# Substitutions in a minibinder against a DUF3572 family protein

The binder covers a mostly helical surface of a DUF3572 family protein from Rhodobacterales, where leucines, alanines and glycines lie among charged and polar side chains. All structures and binding effects described here are computed predictions, not measurements.

Target sequence: MSYTQESAEVIALQALGWLAGDEELLPVFQGSSGASEADLRAGASDAVFLASVLDFIMMDDAWVVRCCDHLKIEYASLMMARQCLPGGAQVNWT

Starting binder, 63 residues: QRSRAFRRAERRIRRYVRRLRRGRGGRRRFFRALARIIQEAAEQLDGEDFLDLLRYYNRELND

Predicted complex (target, then binder):
């Protein structure tokens, strides 16, 4: 489990790097979020934006697998990073 | 041609990634430093150059 938001932001920034290098997924992310290249730049220091990057990747298990394999991190590490960012520290809702 | 700020960030990333690959322990420290380099470069680059720096960062980490 990641113990700090800072550590989660580092992981999310790595994931953003992976997304930026994927010529097929990056346009999909930008199109669905409305994020311009300037927004990516501003969002690199924005925990809410970085959380949205992880949320996008986590929409598809295959994307999670590809991202984590590329970054050489465990799937649990990506999930824990999301939990430590805004909107992710929620306990199970019923 | 790339800006001076881009080349400076690129060189710093390369240096830290090489140290990360050689070092044992303290990996969080190096990743934190790399993140700071990228975030600082974001203040000096336009969006297109920043996106290209992210791609460079991703490539270096994967090597």
């Amino acid at each position: 489990m990641s113990y700090t938001q800072e550590s989660a932001e580092v992981i999310a920034l790595q994931a953003l790097g992976w997304l930026a290098g994927d010529e097929e997924l990056l346009p999909v992310f930008q199109g669905s979020s409305g994020a311009s290249e300037a927004d990516l730049r501003a969002g690199a220091s924005d925990a809410v934006f970085l959380a949205s990057v992880l949320d996008f990747i986590m929409m598809d298990d295959a994307w999670v697998v590809r991202c984590c394999d590329h970054l050489k991190i465990e799937y649990a590490s990506l999930m824990m990073a999301r939990q430590c960012l805004p909107g992710g520290a929620q306990v199970n809702w019923t | 041609q790339r800006s001076r700020a881009f080349r400076r960030a690129e060189r710093r990333i390369r240096r830290y990634v090489r140290r990360l690959r050689r070092g044992r322990g303290g990996r969080r420290r190096f990743f934190r430093a790399l993140a700071r380099i990228i975030q600082e470069a974001a203040e000096q680059l336009d969006g297109e150059d920043f996106l290209d720096l992210l791609r460079y960062y991703n490539r270096e980490l994967n090597d």

Binder helices 2 and 3 form most of the interface. Each variant is made from the current lead, initially the starting binder, and compared with it. Substitutions carry forward only where stated. Residues belong to the binder unless labelled as the target's.

## L54H

Should L54H be considered a predicted downgrade from the current lead?

Result: Yes, a large one. In helix 3, L54 rests against target L16 and A20, which histidine only grazes. A few contacts appear elsewhere, but a polar ring seems a poor match for this nonpolar patch.

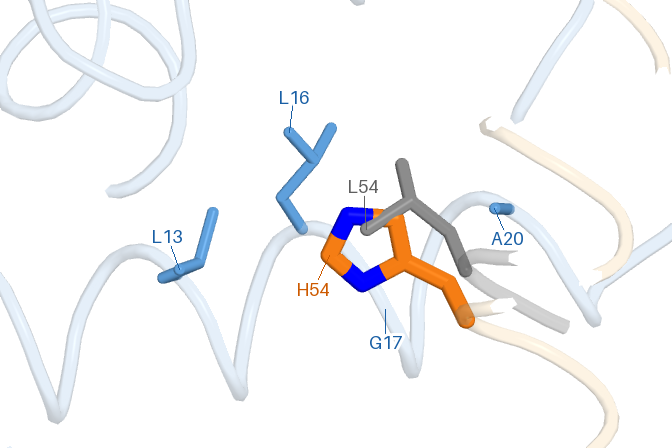
L54H, with the old side chain in gray, the new one in orange, and target L13, L16, G17 and A20 in blue. Dashes in these pictures mark polar contacts in a single prediction; the text goes by what most predictions agree on, which may be fewer bonds.

## R55L

What is the predicted impact of R55L on binding strength?

Result: It decreases. R55, in helix 3, lies against target A20 and hydrogen-bonds to its backbone. Leucine's side chain cannot donate that bond and hardly reaches the target, which probably explains the loss.

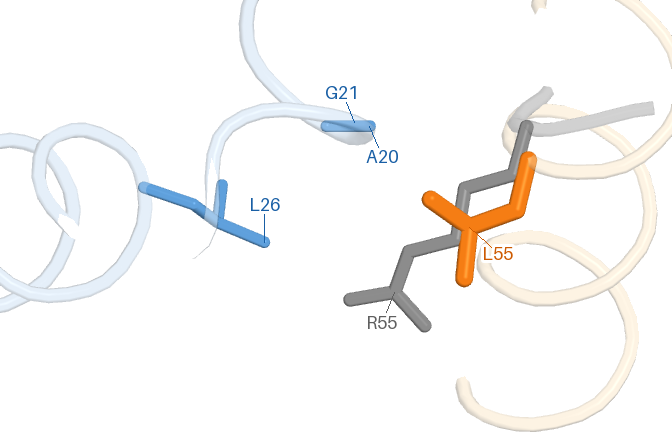
R55L beside target A20, G21 and L26.

## A35F + L45F

How is A35F + L45F expected to change affinity?

Result: It probably lowers it sharply. A35 in helix 2 brushes target V10 and L13, while loop residue L45 makes a backbone hydrogen bond to target R41. With both phenylalanines, no reliable complex emerges, and neither can be blamed alone.

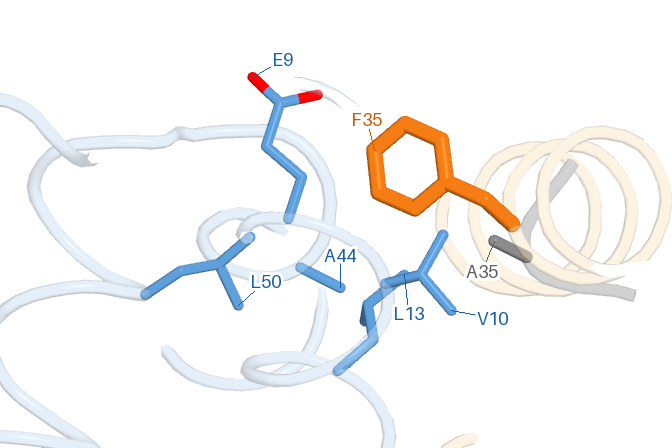
A35F among target E9, V10, L13, A44 and L50.

## F31D

Is the computed effect of F31D on affinity positive, negative or null?

Result: Roughly null. F31 in helix 2 leans on target Q14, whereas aspartate only skims target V10 and Q14. The aromatic contact appears dispensable.

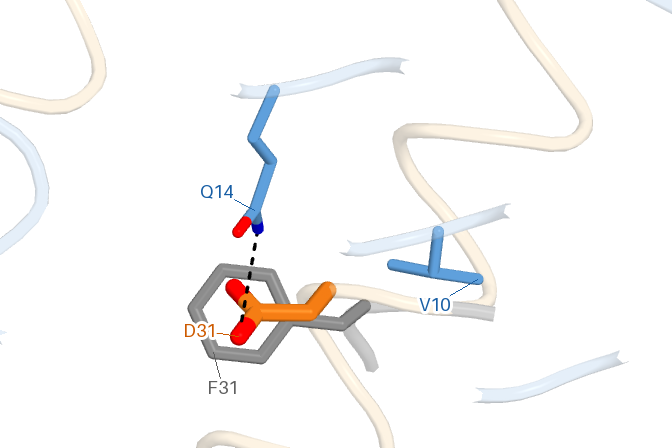
F31D beside target V10 and Q14.

## A35M

Is A35M predicted to be a downgrade?

Result: No, an upgrade, and it becomes the current lead. Where alanine scarcely reaches from helix 2, methionine settles against target E9, V10 and L13. Its long, flexible side chain plausibly fills spare room. F31 also gains contact with target V10, and Q39 with target S45.

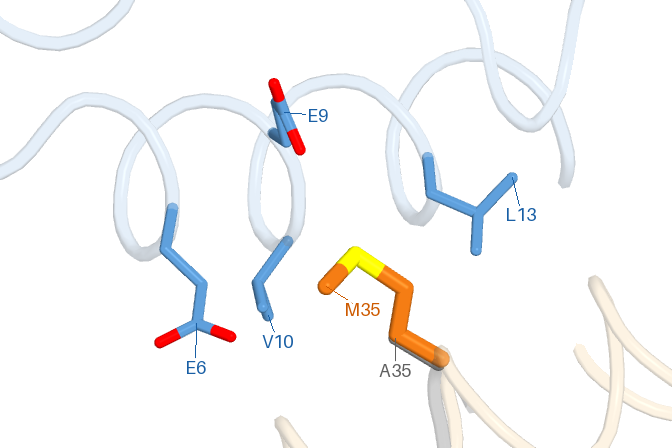
A35M among target E6, E9, V10 and L13.

## R36H + A42W

What does R36H + A42W do to modelled binding strength?

Result: It decreases greatly. In helix 2, R36 forms a salt bridge with target E6, and A42 makes a backbone hydrogen bond to target R41. The variant cannot be placed with confidence. Lost charge, added bulk or both could be responsible.

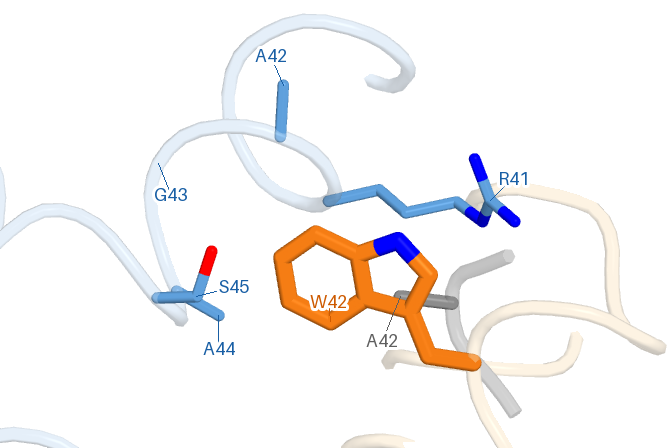
Binder substitution A42W near target residues R41 through S45.

## Q39N

How does Q39N change predicted affinity?

Result: It probably lowers it substantially. Q39 reaches from helix 2 to hydrogen-bond with the backbone of target A44 and touch target S45. Asparagine yields no dependable binding mode, perhaps because its side chain is one carbon too short.

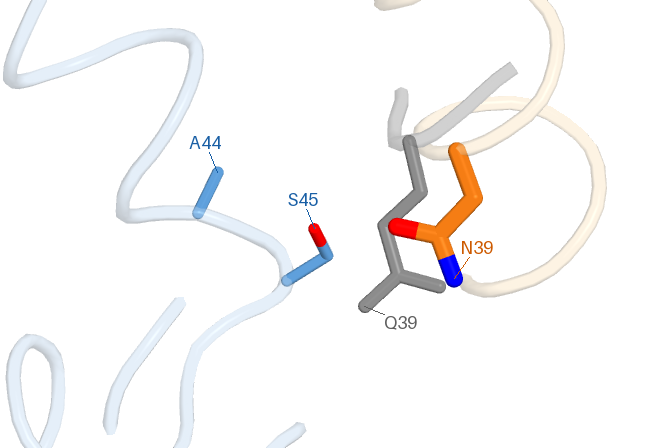
Q39N beside target A44 and S45.

## M35A + I37V

Is the expected effect of M35A + I37V on affinity positive, negative or null?

Result: About null, so the current lead keeps M35. Alanine gives up methionine's packing, and L61 loses contact with target Q14. Position 37, also in helix 2, has no consistent target contact either way. The contacts do not explain why the losses cost so little.

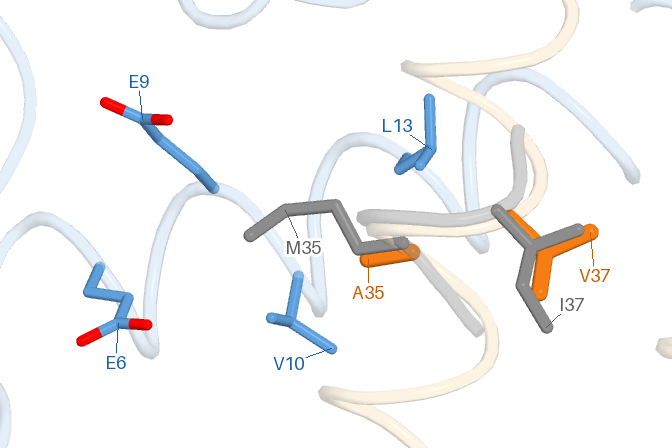
M35A + I37V with target E6, E9, V10 and L13.

## D46T + N58M

Does D46T + N58M count as a predicted downgrade?

Result: Yes, a severe one. Loop residue D46 only grazes target R41, but N58 in helix 3 touches target G17 and hydrogen-bonds to target H70 and the backbone of target W18. No convincing complex forms. Losing those bonds is a plausible cause, though D46T may contribute.

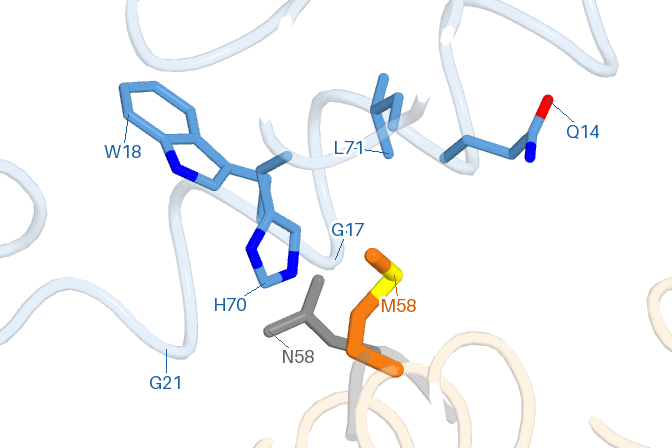
N58M near target G17, W18 and H70.

## F50L

What impact does F50L have on computed binding strength?

Result: It falls steeply. F50 in helix 3 spans target L40, R41 and A44. With leucine, the binder's placement is uncertain, suggesting that a smaller hydrophobic group cannot replace the flat ring.

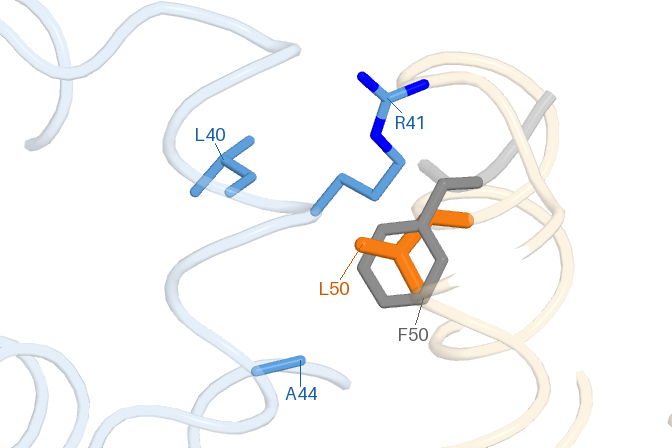
F50L beside target L40, R41 and A44.

## E48Y

How should E48Y change affinity, according to the prediction?

Result: It probably lowers it greatly. E48 in helix 3 sits near the similarly charged target E37. Tyrosine removes that pairing and lies against the same glutamate, while L51 trades target A20 for target L40. That shift may matter, but the contacts do not clearly explain so large a loss.

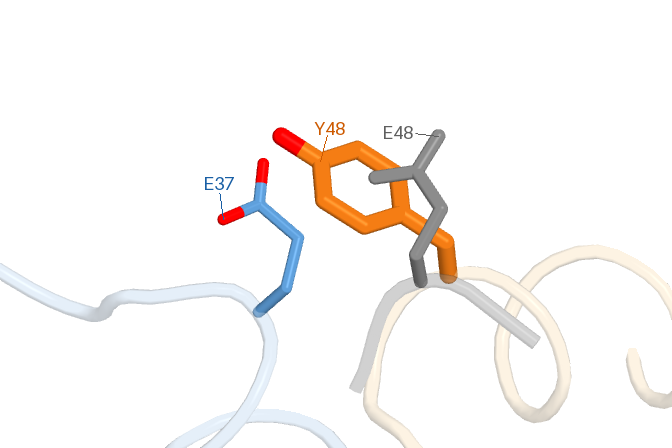
E48Y beside target E37.

## G47W

Is the modelled effect of G47W on affinity positive, negative or null?

Result: Strongly negative. G47, at the start of helix 3, hardly meets the target, whereas tryptophan presses on target E37, L40 and R41. However, F31 loses target Q14, M35 loses target L13, and Q39 loses its bond to target A44. Despite some gains along helix 3, the bulk seems to displace helix 2.

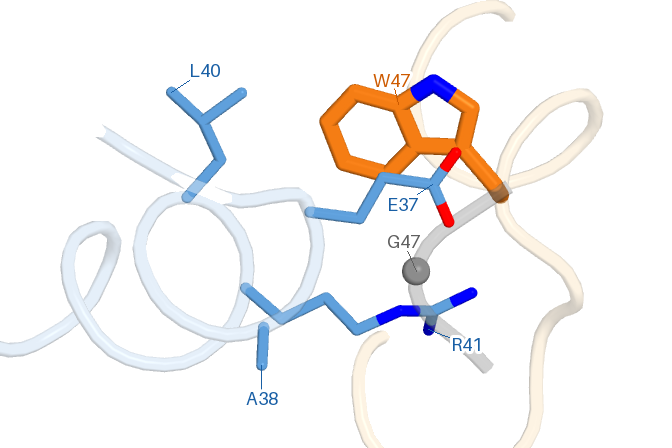
G47W among target E37, A38, L40 and R41.

## F50W

Should we expect F50W to be a downgrade?

Result: Yes, a large one. Phenylalanine's fit against target L40, R41 and A44 gives way to a complex too uncertain to interpret. Since smaller leucine also fares badly, this site appears to select for shape as well as hydrophobicity.

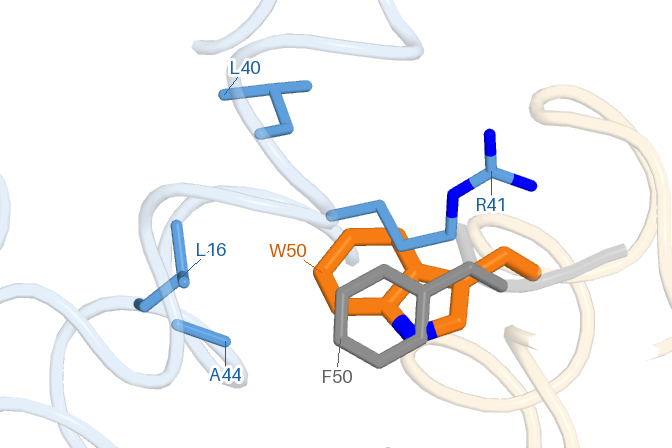
F50W among target L16, L40, R41 and A44.

## M35A + Y57N

What is the predicted impact of M35A + Y57N on binding strength?

Result: It is essentially unaffected, and the current lead stays. Alanine retains packing only with target V10. In helix 3, asparagine replaces tyrosine's packing against target Q14 with a hydrogen bond. Other contacts rearrange, with R27 reaching target L71 and K72, so gains may offset losses.

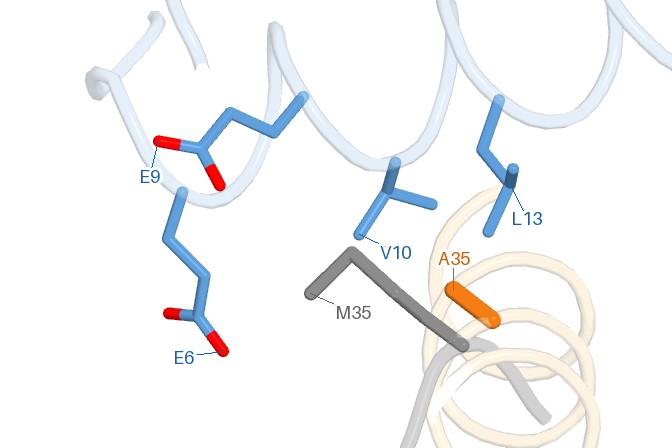
M35A among target E6, E9, V10 and L13.

## L54A

How does L54A change computed affinity?

Result: It probably lowers it sharply. Alanine lacks the reach that brings leucine against target L16 and A20, and no trustworthy complex results. Together with L54H, this suggests a need for both size and nonpolar character.

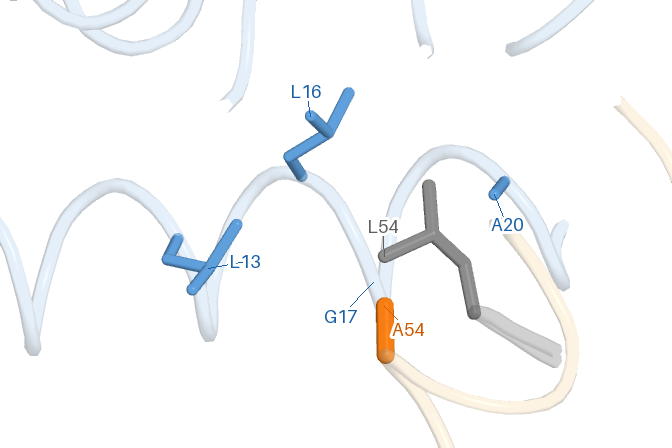
L54A among target L13, L16, G17 and A20.

## D46E + E48Q

Is the predicted effect of D46E + E48Q on affinity positive, negative or null?

Result: Strongly negative. The pair lengthens a loop side chain near target R41 and removes a negative charge near target E37. Both changes look mild, yet the binder finds no well-defined position. The earlier contacts offer no explanation.

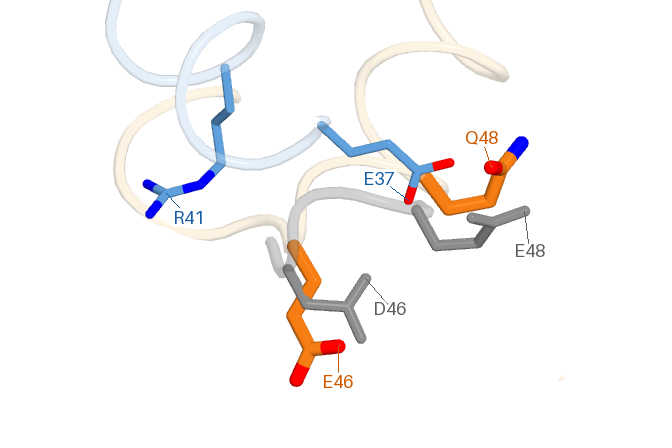
D46E + E48Q beside target E37 and R41.

## N58D

Is N58D a predicted downgrade from the current lead?

Result: No, a large upgrade, and it joins A35M in the current lead. Aspartate keeps the packing with target G17 and H70 and the hydrogen bond to that histidine, but drops the bond to target W18. Nearby, N62 exchanges its hydrogen bond to target H70 for contact with target L71 and a backbone bond to target K72. A carboxylate may partner the histidine better, and the new N62 contacts may also help.

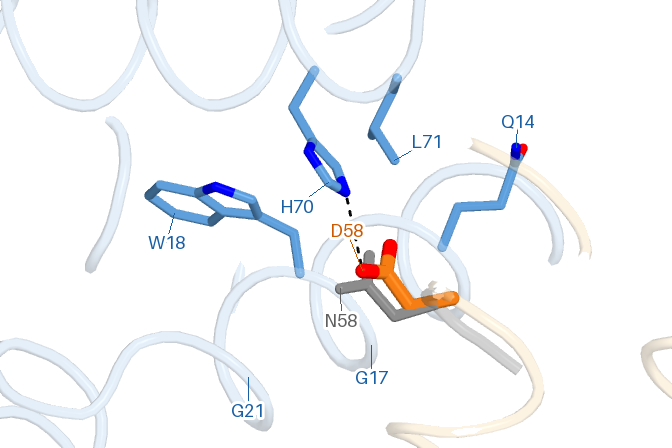
N58D near target G17, W18, H70 and L71.

## F31L + G47D

What does F31L + G47D do to expected binding strength?

Result: It increases, and both substitutions carry forward. Unlike glycine, D47 nestles against target E37 and A38 and forms a salt bridge with target R41. L31 only brushes target V10, giving up phenylalanine's packing there and on target Q14. Y57 gains contact with target L13, while L45, F50 and L51 shed some contacts. The salt bridge is a plausible source of the gain, but neither substitution is tested alone.

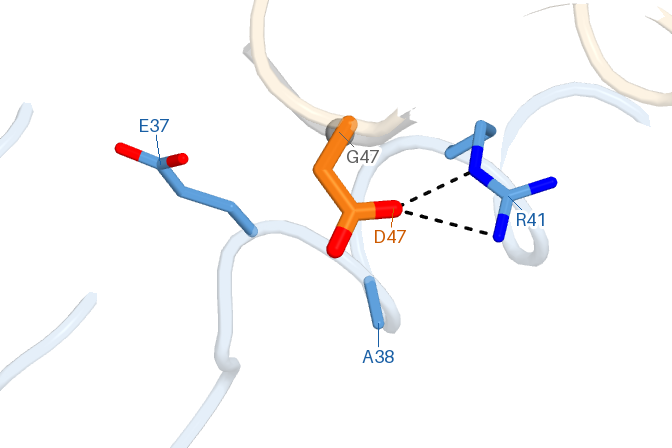
G47D beside target E37, A38 and R41.

## The final design: F31L + A35M + G47D + N58D

The best design overall is predicted to bind far better than the starting binder, with a confidently modelled interface.

Final sequence: QRSRAFRRAERRIRRYVRRLRRGRGGRRRFLRALMRIIQEAAEQLDDEDFLDLLRYYDRELND

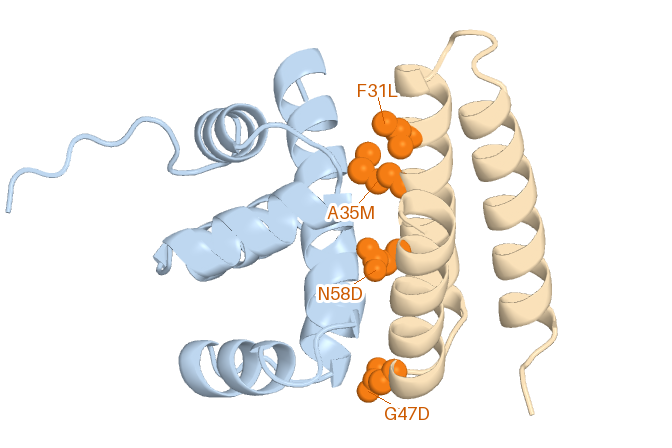
The final complex, with the target pale blue, the binder pale orange, and side chains that differ from the start as orange spheres.

## What this target wants

The predictions favor a closely fitted hydrophobic center on helix 3: phenylalanine at 50 against target R41 and A44, and leucine at 54 against target L16 and A20. Around it, they favor polar side chains long enough to reach the target backbone, with Q39 bonding to target A44 and R55 to target A20.

Aspartate at 58, facing target H70, gives the clearest predicted gain. Aspartate at 47, facing target R41, is favored in combination with F31L. Methionine at 35 helps as a single substitution, although paired variants manage without it, and position 31 appears tolerant.

The predictions argue against resizing F50, making L54 small or polar, shortening Q39, replacing R55 with leucine, or putting a bulky ring at 47. They also favor keeping E48: despite its closeness to target E37, both variants that remove its charge fare much worse.